# Reading the interface of a minibinder for glutathione peroxidase

The target was glutathione peroxidase, with this sequence: MSKFYELAPSDKKGEPYSFSQLEGKVILIVNVASKCGFTPQYKELEELYQKHKDEGLVILGFPCNQFGHQEPGSDEEIAQFCTLNYGVTFPIMKKIEVNGNSVDPVYEFLKSQRAGILGFRGIKWNFEKFLVDRKGEVYERYSSLTKPASIEGDIEKLLKQ

The starting minibinder had this sequence: DAERERLLRLYLAEMERRVDAFRAEVRRRGGGSASEAEEDAFVQSIFALGRDKYGPFSRDQIQRAAVRFLELMRQ

Here is the predicted structure of the unmutated complex.
């Protein structure tokens, strides 16, 4: 079994969110920031989620303040912002670090499985994405510049498997 | 305004020079890649440059700079 399912990051209330419950799902993991110019991507992420959630798509948003200090709020304020401004219904998790000595175990795992362009392992900006298949294996990593709608083909491919 | 746009252009020009220098230094080490710590320090230095030397910038200008940086780093 993939080590992905052994992960259990904190949800917005600080409670463990065990990835063992995600077995068999296709998972899109995104580091997010409410003050970022890429926040319009929330709308596209929500559209993907609504279209494919009943087929087994899960989307997880991990707030992170490491890029331009664009996610300063409390976990409750961040979640409220996403819901009120973009209608986000997929889980927004507890704010984490994605690089450095205090990196969250989820991102330590994801980065170990897929390097970015030219072999860079570190997360470079807000709204990088990792797509995980139904067996808990990282299928692909996408840069901040990749719009969520353009990932749909890969999502559909994985959902059919 | 025009002055803020001029400062943005200067920031983007310095950003490009620093990306080029970083990439050249990594290549000079015999083709190895930068460590994750070196990558993070470099990324943070670029944002500090915009914040501390050339800014403050509007939200739209910050977004344009981030896009340009990501495009440069993709090479």

Every structure and binding outcome here was predicted by computer, and none was measured.

## Around the target's Trp125 and Phe38

Trial 1 made the substitution Phe47His in the binder's second helix, where the phenylalanine lay against the target's Phe67 and Trp125. The change was predicted to be tolerated, with no real gain, so the starting design stayed in place. Histidine kept the contact with Trp125 but lost Phe67, suggesting that a smaller, more polar ring could do enough of the job.

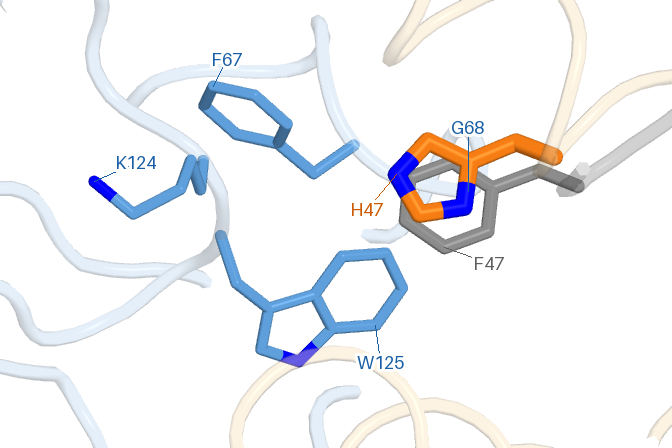
Phe47His is shown near the target's Phe67 and Trp125, with the old side chain in gray, the new one in orange and target residues in blue. In every panel, a dashed line is a polar contact in that particular model; the text counts only contacts that most of the models share.

Trial 2 replaced the same ring, beside the same two target aromatics, through Phe47Met. The predicted effect was neutral, and Phe47 was retained. Methionine reached both Phe67 and Trp125 on the target, so a flexible nonpolar chain apparently could stand in for an aromatic ring here.

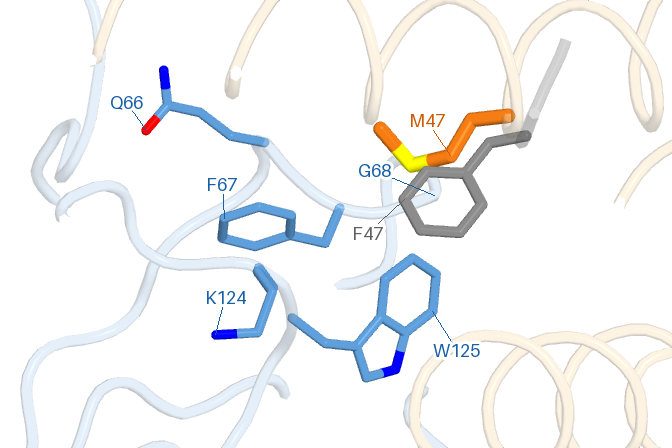
Phe47Met is shown with the target's Phe67, Trp125 and their neighbors.

In trial 3, Val67Leu lengthened a side chain on the binder's third helix that touched the target's Phe38 and Leu145. This was predicted to be damaging and was dropped. The variant could not be placed reliably on the target, leaving no contacts to interpret. One possibility is that leucine's extra carbon and different branching did not fit the space valine occupied.

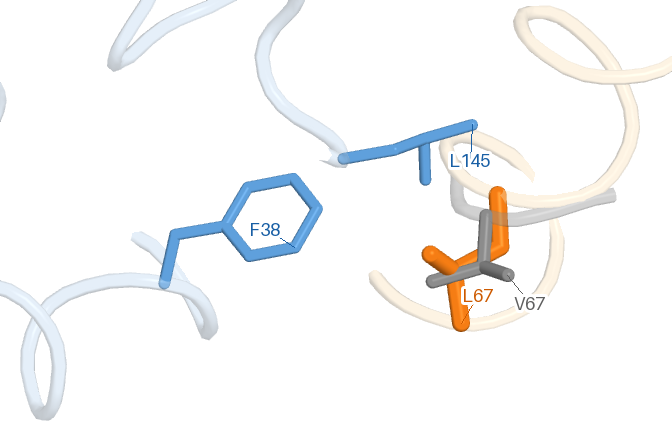
Val67Leu is shown beside the target's Phe38 and Leu145.

Trial 4 made Ala66Arg at the adjacent binder position, where alanine's methyl group rested on the target's Trp125. It too was computed to be damaging, and the alanine stayed. No trustworthy arrangement of the complex emerged, so it is only an inference that a long, charged side chain was hard to accommodate so close to the target's ring.

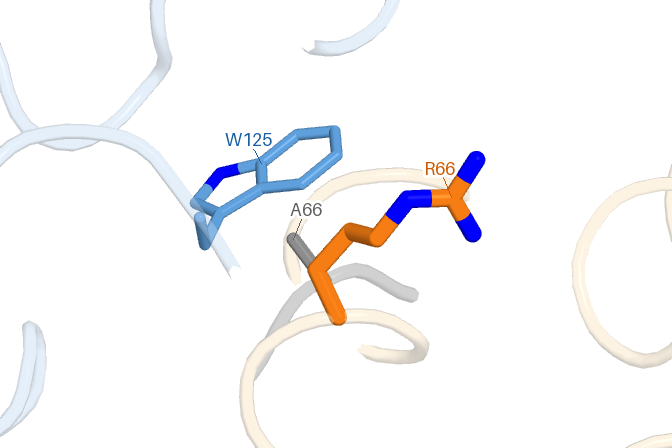
Ala66Arg is shown next to the target's Trp125.

## The second helix, facing the target's Asn99 and Phe120

Trial 5 introduced Asp40Trp where the binder's aspartate only grazed the target's Asn99. The substitution was predicted to be strongly advantageous, and this variant became the best design so far. Tryptophan lay against the target's Gln66, Phe67 and Asn99. Elsewhere, the binder's Glu39 gained contact with the target's Arg121, and the binder's Leu70 with the target's Ser144. The broad indole ring probably covered loop surface that a short acid could not reach. Its flat face can pack against amide groups as well as other rings, which would suit this mixed patch.

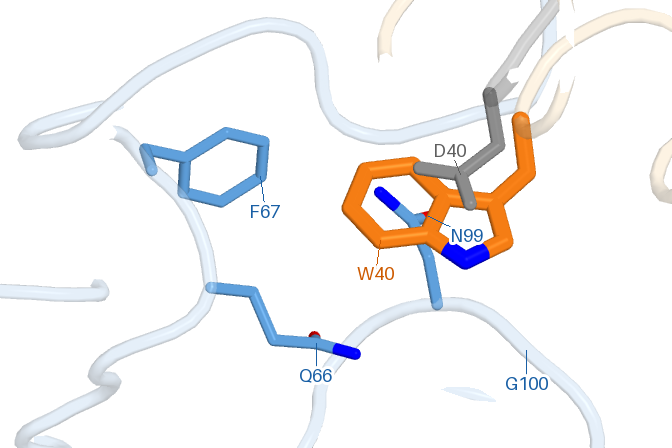
Asp40Trp is shown with the target's Gln66, Phe67, Asn99 and Gly100.

Trial 6 added Phe42Trp to that design, enlarging a binder ring that made only glancing contact with the target's Phe120. Predicted binding was essentially unchanged, and the substitution was not kept. Tryptophan did settle against Phe120. The binder's Arg74 also gained a hydrogen bond to the target's Ser143, while the binder's Leu70 lost the target's Lys124. Gains and losses may have cancelled, a reminder that a new contact need not improve the whole interface.

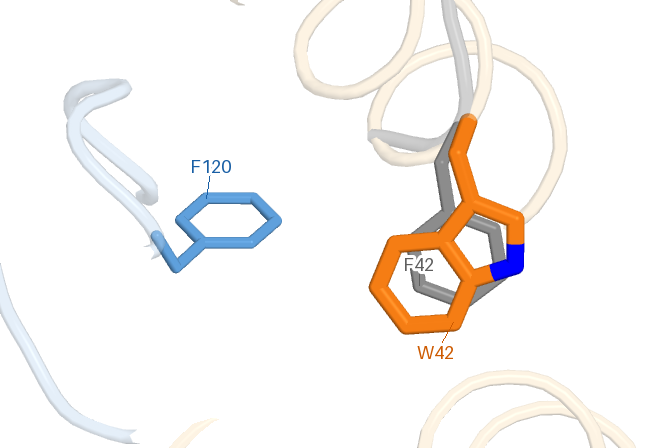
Phe42Trp is shown beside the target's Phe120.

## The third helix, from the target's Gly37 to Lys124

Trial 7, Gln63Asn, shortened a binder side chain that both touched the target's Gly37 and hydrogen-bonded to its backbone. The prediction marked this as damaging, so glutamine remained. Asparagine still touched Gly37 but made no hydrogen bond, and the binder's Leu70 lost the target's Ser144. Both side chains end in an amide, so the likely problem was reach: one methylene less can put a hydrogen bond out of range.

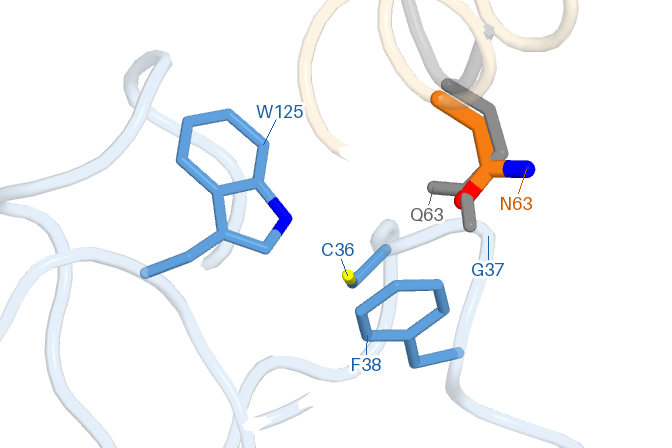
Gln63Asn is shown with the target's Cys36, Gly37, Phe38 and Trp125.

In trial 8, Leu70Met altered a binder residue nestled among the target's Phe38, Lys124, Trp125, Ser144 and Leu145. It was predicted to be damaging and was set aside. Methionine kept all of those partners except Phe38. Leucine's branched end probably filled the site in a way that an unbranched chain could not, and methionine also has more flexibility to give up on binding.

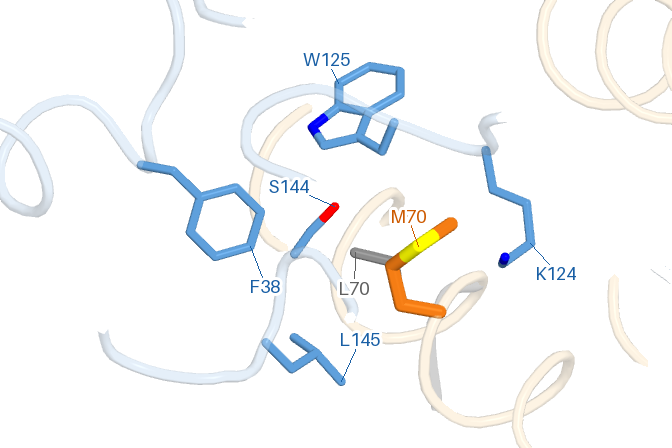
Leu70Met is shown among the target's Phe38, Lys124, Trp125, Ser144 and Leu145.

Trial 9 made Phe69Leu, replacing a binder ring that just brushed the target's Lys124. The computed effect was severely damaging, and Phe69 stayed. Leucine had no consistent contact with the target. The binder's Phe22 and Val43 both lost the target's Phe120, and the binder's Glu39 stopped packing against the target's Arg121, although the binder's Glu36 gained packing against the target's Lys111 and Gly122. Such scattered changes suggest that Phe69 helped hold the binder's helices in position, so that other residues could meet the target.

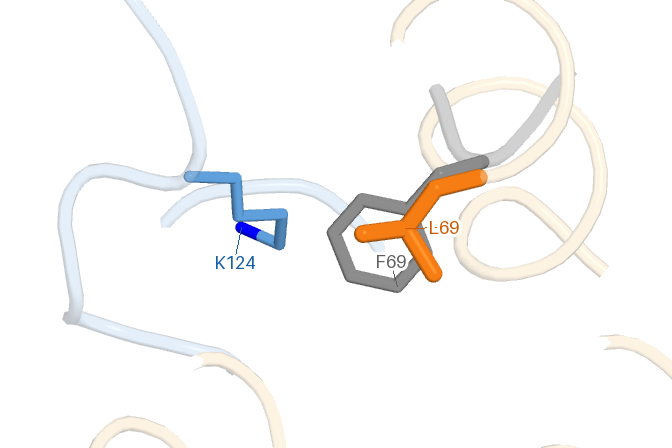
Phe69Leu is shown near the target's Lys124.

## The loop between the binder's first and second helices

Trial 10 tested Gly31Pro at a binder loop position that had no lasting contact with the target. This was predicted to be advantageous, making Asp40Trp+Gly31Pro the best design so far. Proline and the binder's Arg23 both came against the target's Leu118, and the binder's Gly32 formed a hydrogen bond with that leucine, backbone to backbone. The binder's Glu39 gave up its packing against the target's Arg121. Glycine allows many backbone conformations and proline very few, so the substitution may have held the loop in a useful shape while adding nonpolar surface.

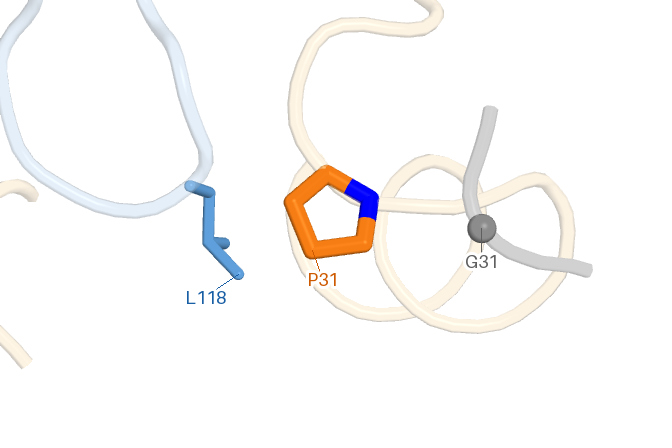
Gly31Pro is shown beside the target's Leu118, with the old binder laid onto the new pose.

## Against the target's Trp125 and Phe67

Trial 11 tried Ala66Arg in this new background, where the binder's alanine still sat on the target's Trp125. It was predicted to be highly damaging and was discarded. Arginine remained in touch with Trp125, and the binder's Glu36 gained packing against the target's Lys111, so the contacts alone did not explain the decline. Crowding, or the cost of partly burying a charge, were plausible causes.

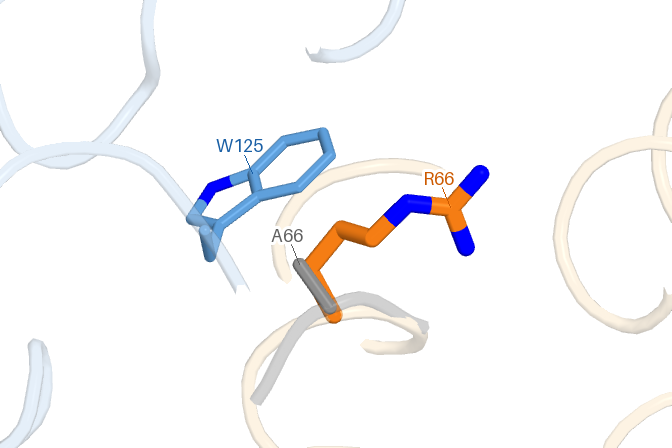
Ala66Arg is shown with the target's Trp125.

Trial 12, Ala66Tyr, put an aromatic ring in place of the same methyl group on the target's Trp125. This was also very damaging in the prediction, and alanine was kept. Tyrosine touched Trp125, while the binder's Glu36 and Phe47 gained packing against the target's Lys111 and Phe67, respectively. Again, no lost contact accounted for the result. Since a charged and an uncharged replacement both fared badly, excess size was the simplest shared explanation.

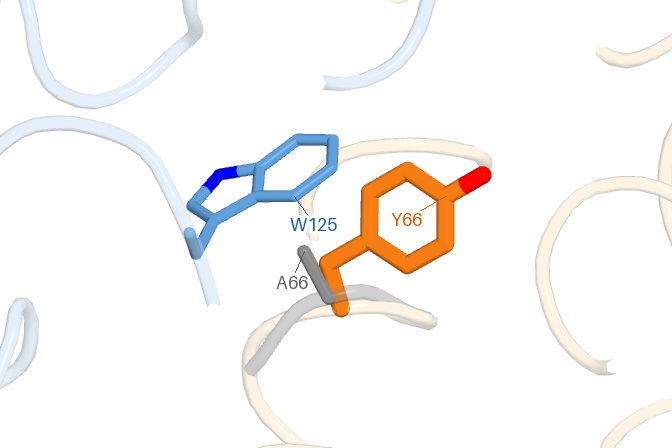
Ala66Tyr is shown against the target's Trp125.

In trial 13, Trp40Gln exchanged the binder's indole, which spanned the target's Gln66, Phe67 and Asn99, for an amide. The change was predicted to be strongly damaging, so Trp40 remained. Glutamine held on to Asn99 alone, and the binder's Glu36 shifted its packing from the target's Arg121 to Gly122. Neither aspartate nor glutamine had reached across this patch, which suggested that tryptophan helped through its large surface more than through the removal of a negative charge.

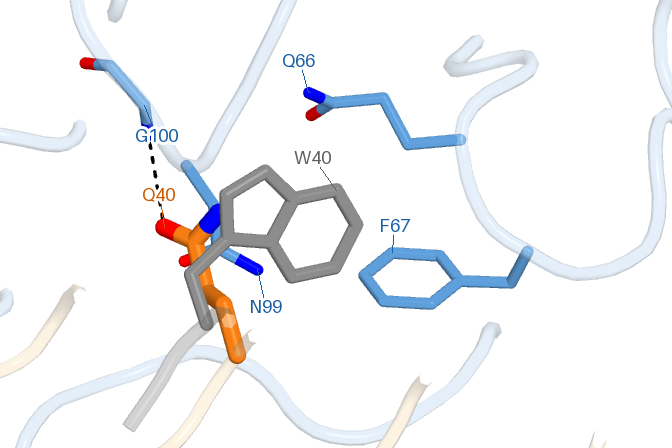
Trp40Gln is shown with the target's Gln66, Phe67, Asn99 and Gly100.

## The target's backbone at Arg121 and Gly122

Trial 14 reversed a charge with Glu39Lys. The binder's glutamate lay against the target's Phe120 and hydrogen-bonded to the backbone of the target's Arg121 and Gly122. The reversal was computed to be severely damaging and was not carried forward. Lysine kept Phe120 but lost both hydrogen bonds, which the binder's Glu36 took over. The binder's Phe47 regained the target's Phe67, but the binder's Phe22 lost Phe120, and its Arg23 and Pro31 lost the target's Leu118. A carboxylate can accept hydrogen bonds from backbone NH groups, whereas lysine's ammonium group cannot. The target loop may have shifted toward the other glutamate at the expense of its nonpolar contacts.

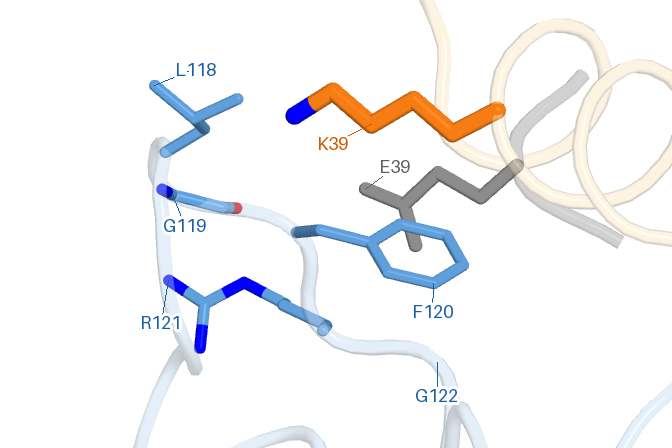
Glu39Lys is shown with the target's loop from Leu118 to Gly122.

Trial 15 replaced the same loop-binding glutamate through Glu39His. It was predicted to be damaging, and Glu39 again stayed. Histidine touched the target's Phe120 and Gly122 without making either backbone hydrogen bond. The binder's Pro31 lost the target's Leu118, and the binder's Glu36 moved its packing from the target's Arg121 to Lys111. Both replacements pointed to the same inference: touching this loop was no substitute for hydrogen-bonding to it from position 39.

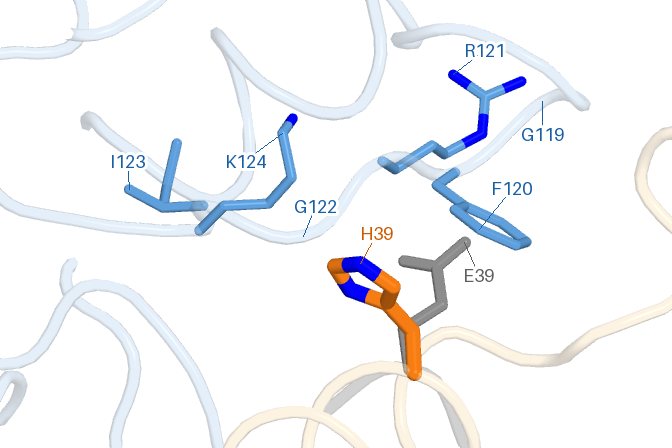
Glu39His is shown with the target's Phe120, Arg121, Gly122 and adjoining residues.

## Near the target's Lys35, Lys111 and Lys124

Trial 16 made Arg59Asp on the binder's third helix, where arginine by now only skimmed the target's Lys35. The substitution was predicted to be tolerated, leaving the best design so far unchanged. Aspartate found no stable partner on the target. An acid near a lysine might seem attractive, but this position was probably too peripheral for its charge to matter.

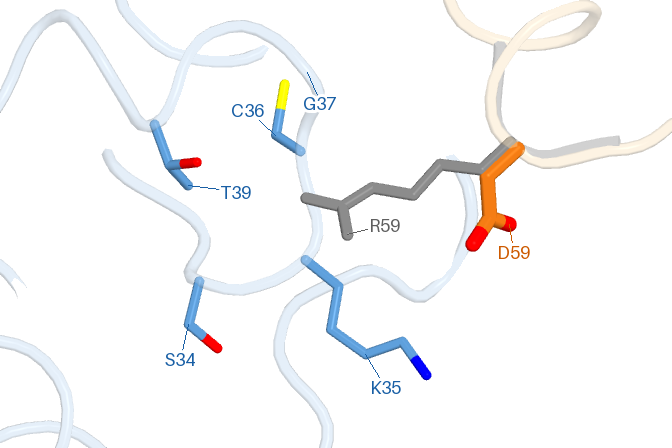
Arg59Asp is shown near the target's Lys35 and neighboring residues.

In trial 17, Glu36Asp shortened a binder acid that formed a salt bridge with the target's Lys111 and leaned on the target's Arg121. The computed effect was neutral, and glutamate was retained. Aspartate scarcely reached either partner, while the binder's Glu39 and Trp40 gained packing against the target's Arg121 and Gly100, respectively. Either those contacts compensated or the salt bridge was worth little, as is common for ion pairs exposed to water.

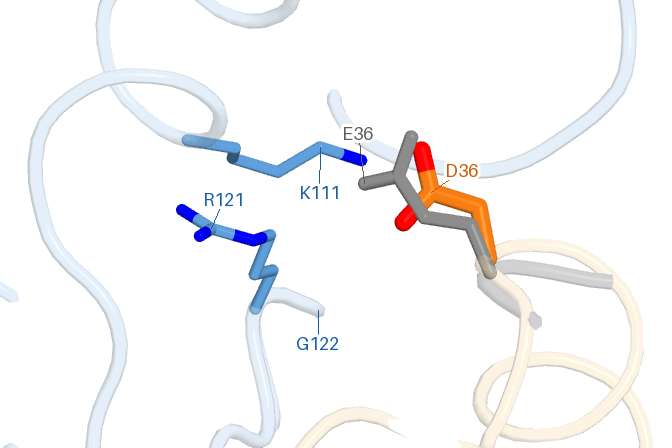
Glu36Asp is shown with the target's Lys111, Arg121 and Gly122.

Trial 18 introduced Arg74Asp near the binder's C terminus, where arginine rested on the target's Leu145. Predicted to be advantageous, it joined Asp40Trp and Gly31Pro in the best design so far. Aspartate formed a salt bridge with the target's Lys124 and a hydrogen bond with the target's Ser143, although the binder's Gln63 lost contact with the target's Phe38. The likely benefit was replacing a positive charge near Lys124 with a complementary one. Unlike the aspartate at binder position 59, this one had partners within reach.

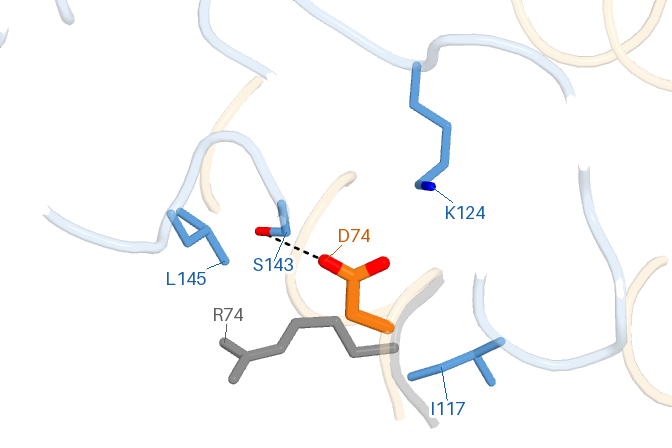
Arg74Asp is shown with the target's Ile117, Lys124, Ser143 and Leu145.

Trial 19 made Leu70Arg, where the binder's leucine contacted the target's Phe38, Lys124, Trp125 and Leu145. This was predicted to be heavily damaging and was rejected. Like methionine, arginine lost Phe38 and kept the others. The binder's Val67 also lost Phe38, and the binder's Gln63 lost its hydrogen bond to the target's Gly37. New packing by the binder's Glu36, Phe47 and Gln63, on the target's Lys111, Phe67 and Phe38 respectively, did not compensate. A poor fit was probably compounded by putting a positive charge in a largely nonpolar site beside a lysine.

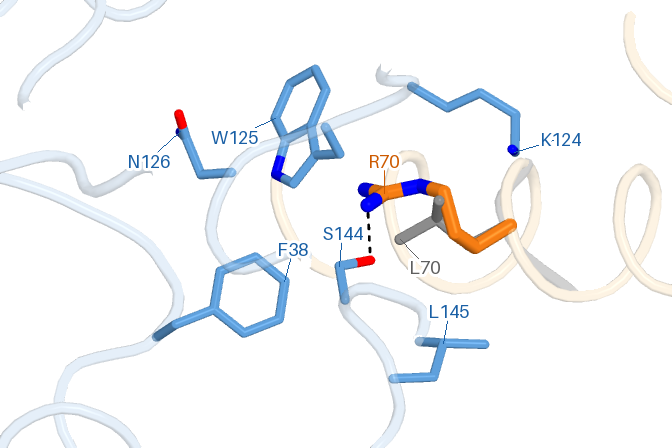
Leu70Arg is shown among the target's Phe38, Lys124, Trp125 and Leu145.

## The interface as a whole

The best design overall was Gly31Pro+Asp40Trp+Arg74Asp. It was predicted to bind far better than the starting design, and its interface was modelled with confidence.

Its sequence was: DAERERLLRLYLAEMERRVDAFRAEVRRRGPGSASEAEEWAFVQSIFALGRDKYGPFSRDQIQRAAVRFLELMDQ

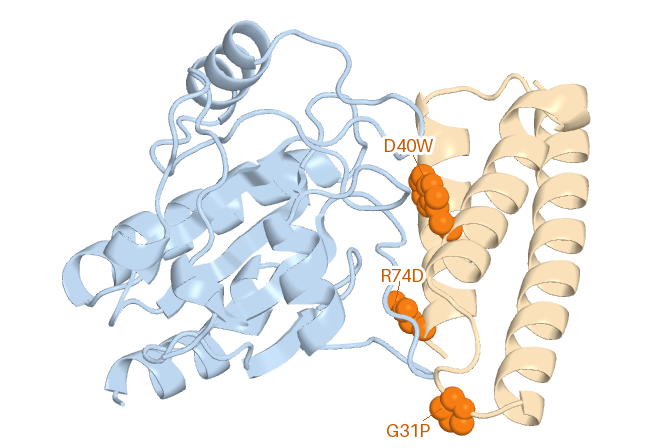
The whole final complex is shown with the target in pale blue, the binder in pale orange and the side chains of Gly31Pro+Asp40Trp+Arg74Asp as orange spheres.

The predictions favored a binder whose nonpolar side chains were sized to each patch of the target. That meant a large aromatic at binder position 40 over the target's Gln66, Phe67 and Asn99, and proline at binder position 31 beside the target's Leu118. On the third helix, it meant a small residue at 66 against the target's Trp125, with valine at 67 and leucine at 70 against the target's Phe38 and Leu145.

Among polar residues, the predictions favored those that reached a definite partner: the binder's Glu39 for the target's backbone at Arg121 and Gly122, the binder's Gln63 for the target's Gly37, and the binder's Asp74 for the target's Lys124 and Ser143. Binder positions 36, 42, 47 and 59 accepted the alternatives tried.

The predictions disfavored added bulk at binder positions 66 and 67, smaller polar residues at 40, loss of the acid at 39, a shorter amide at 63, and methionine or a positive charge at 70. They also favored keeping the binder's Phe69, which hardly met the target but appeared to support the residues that did.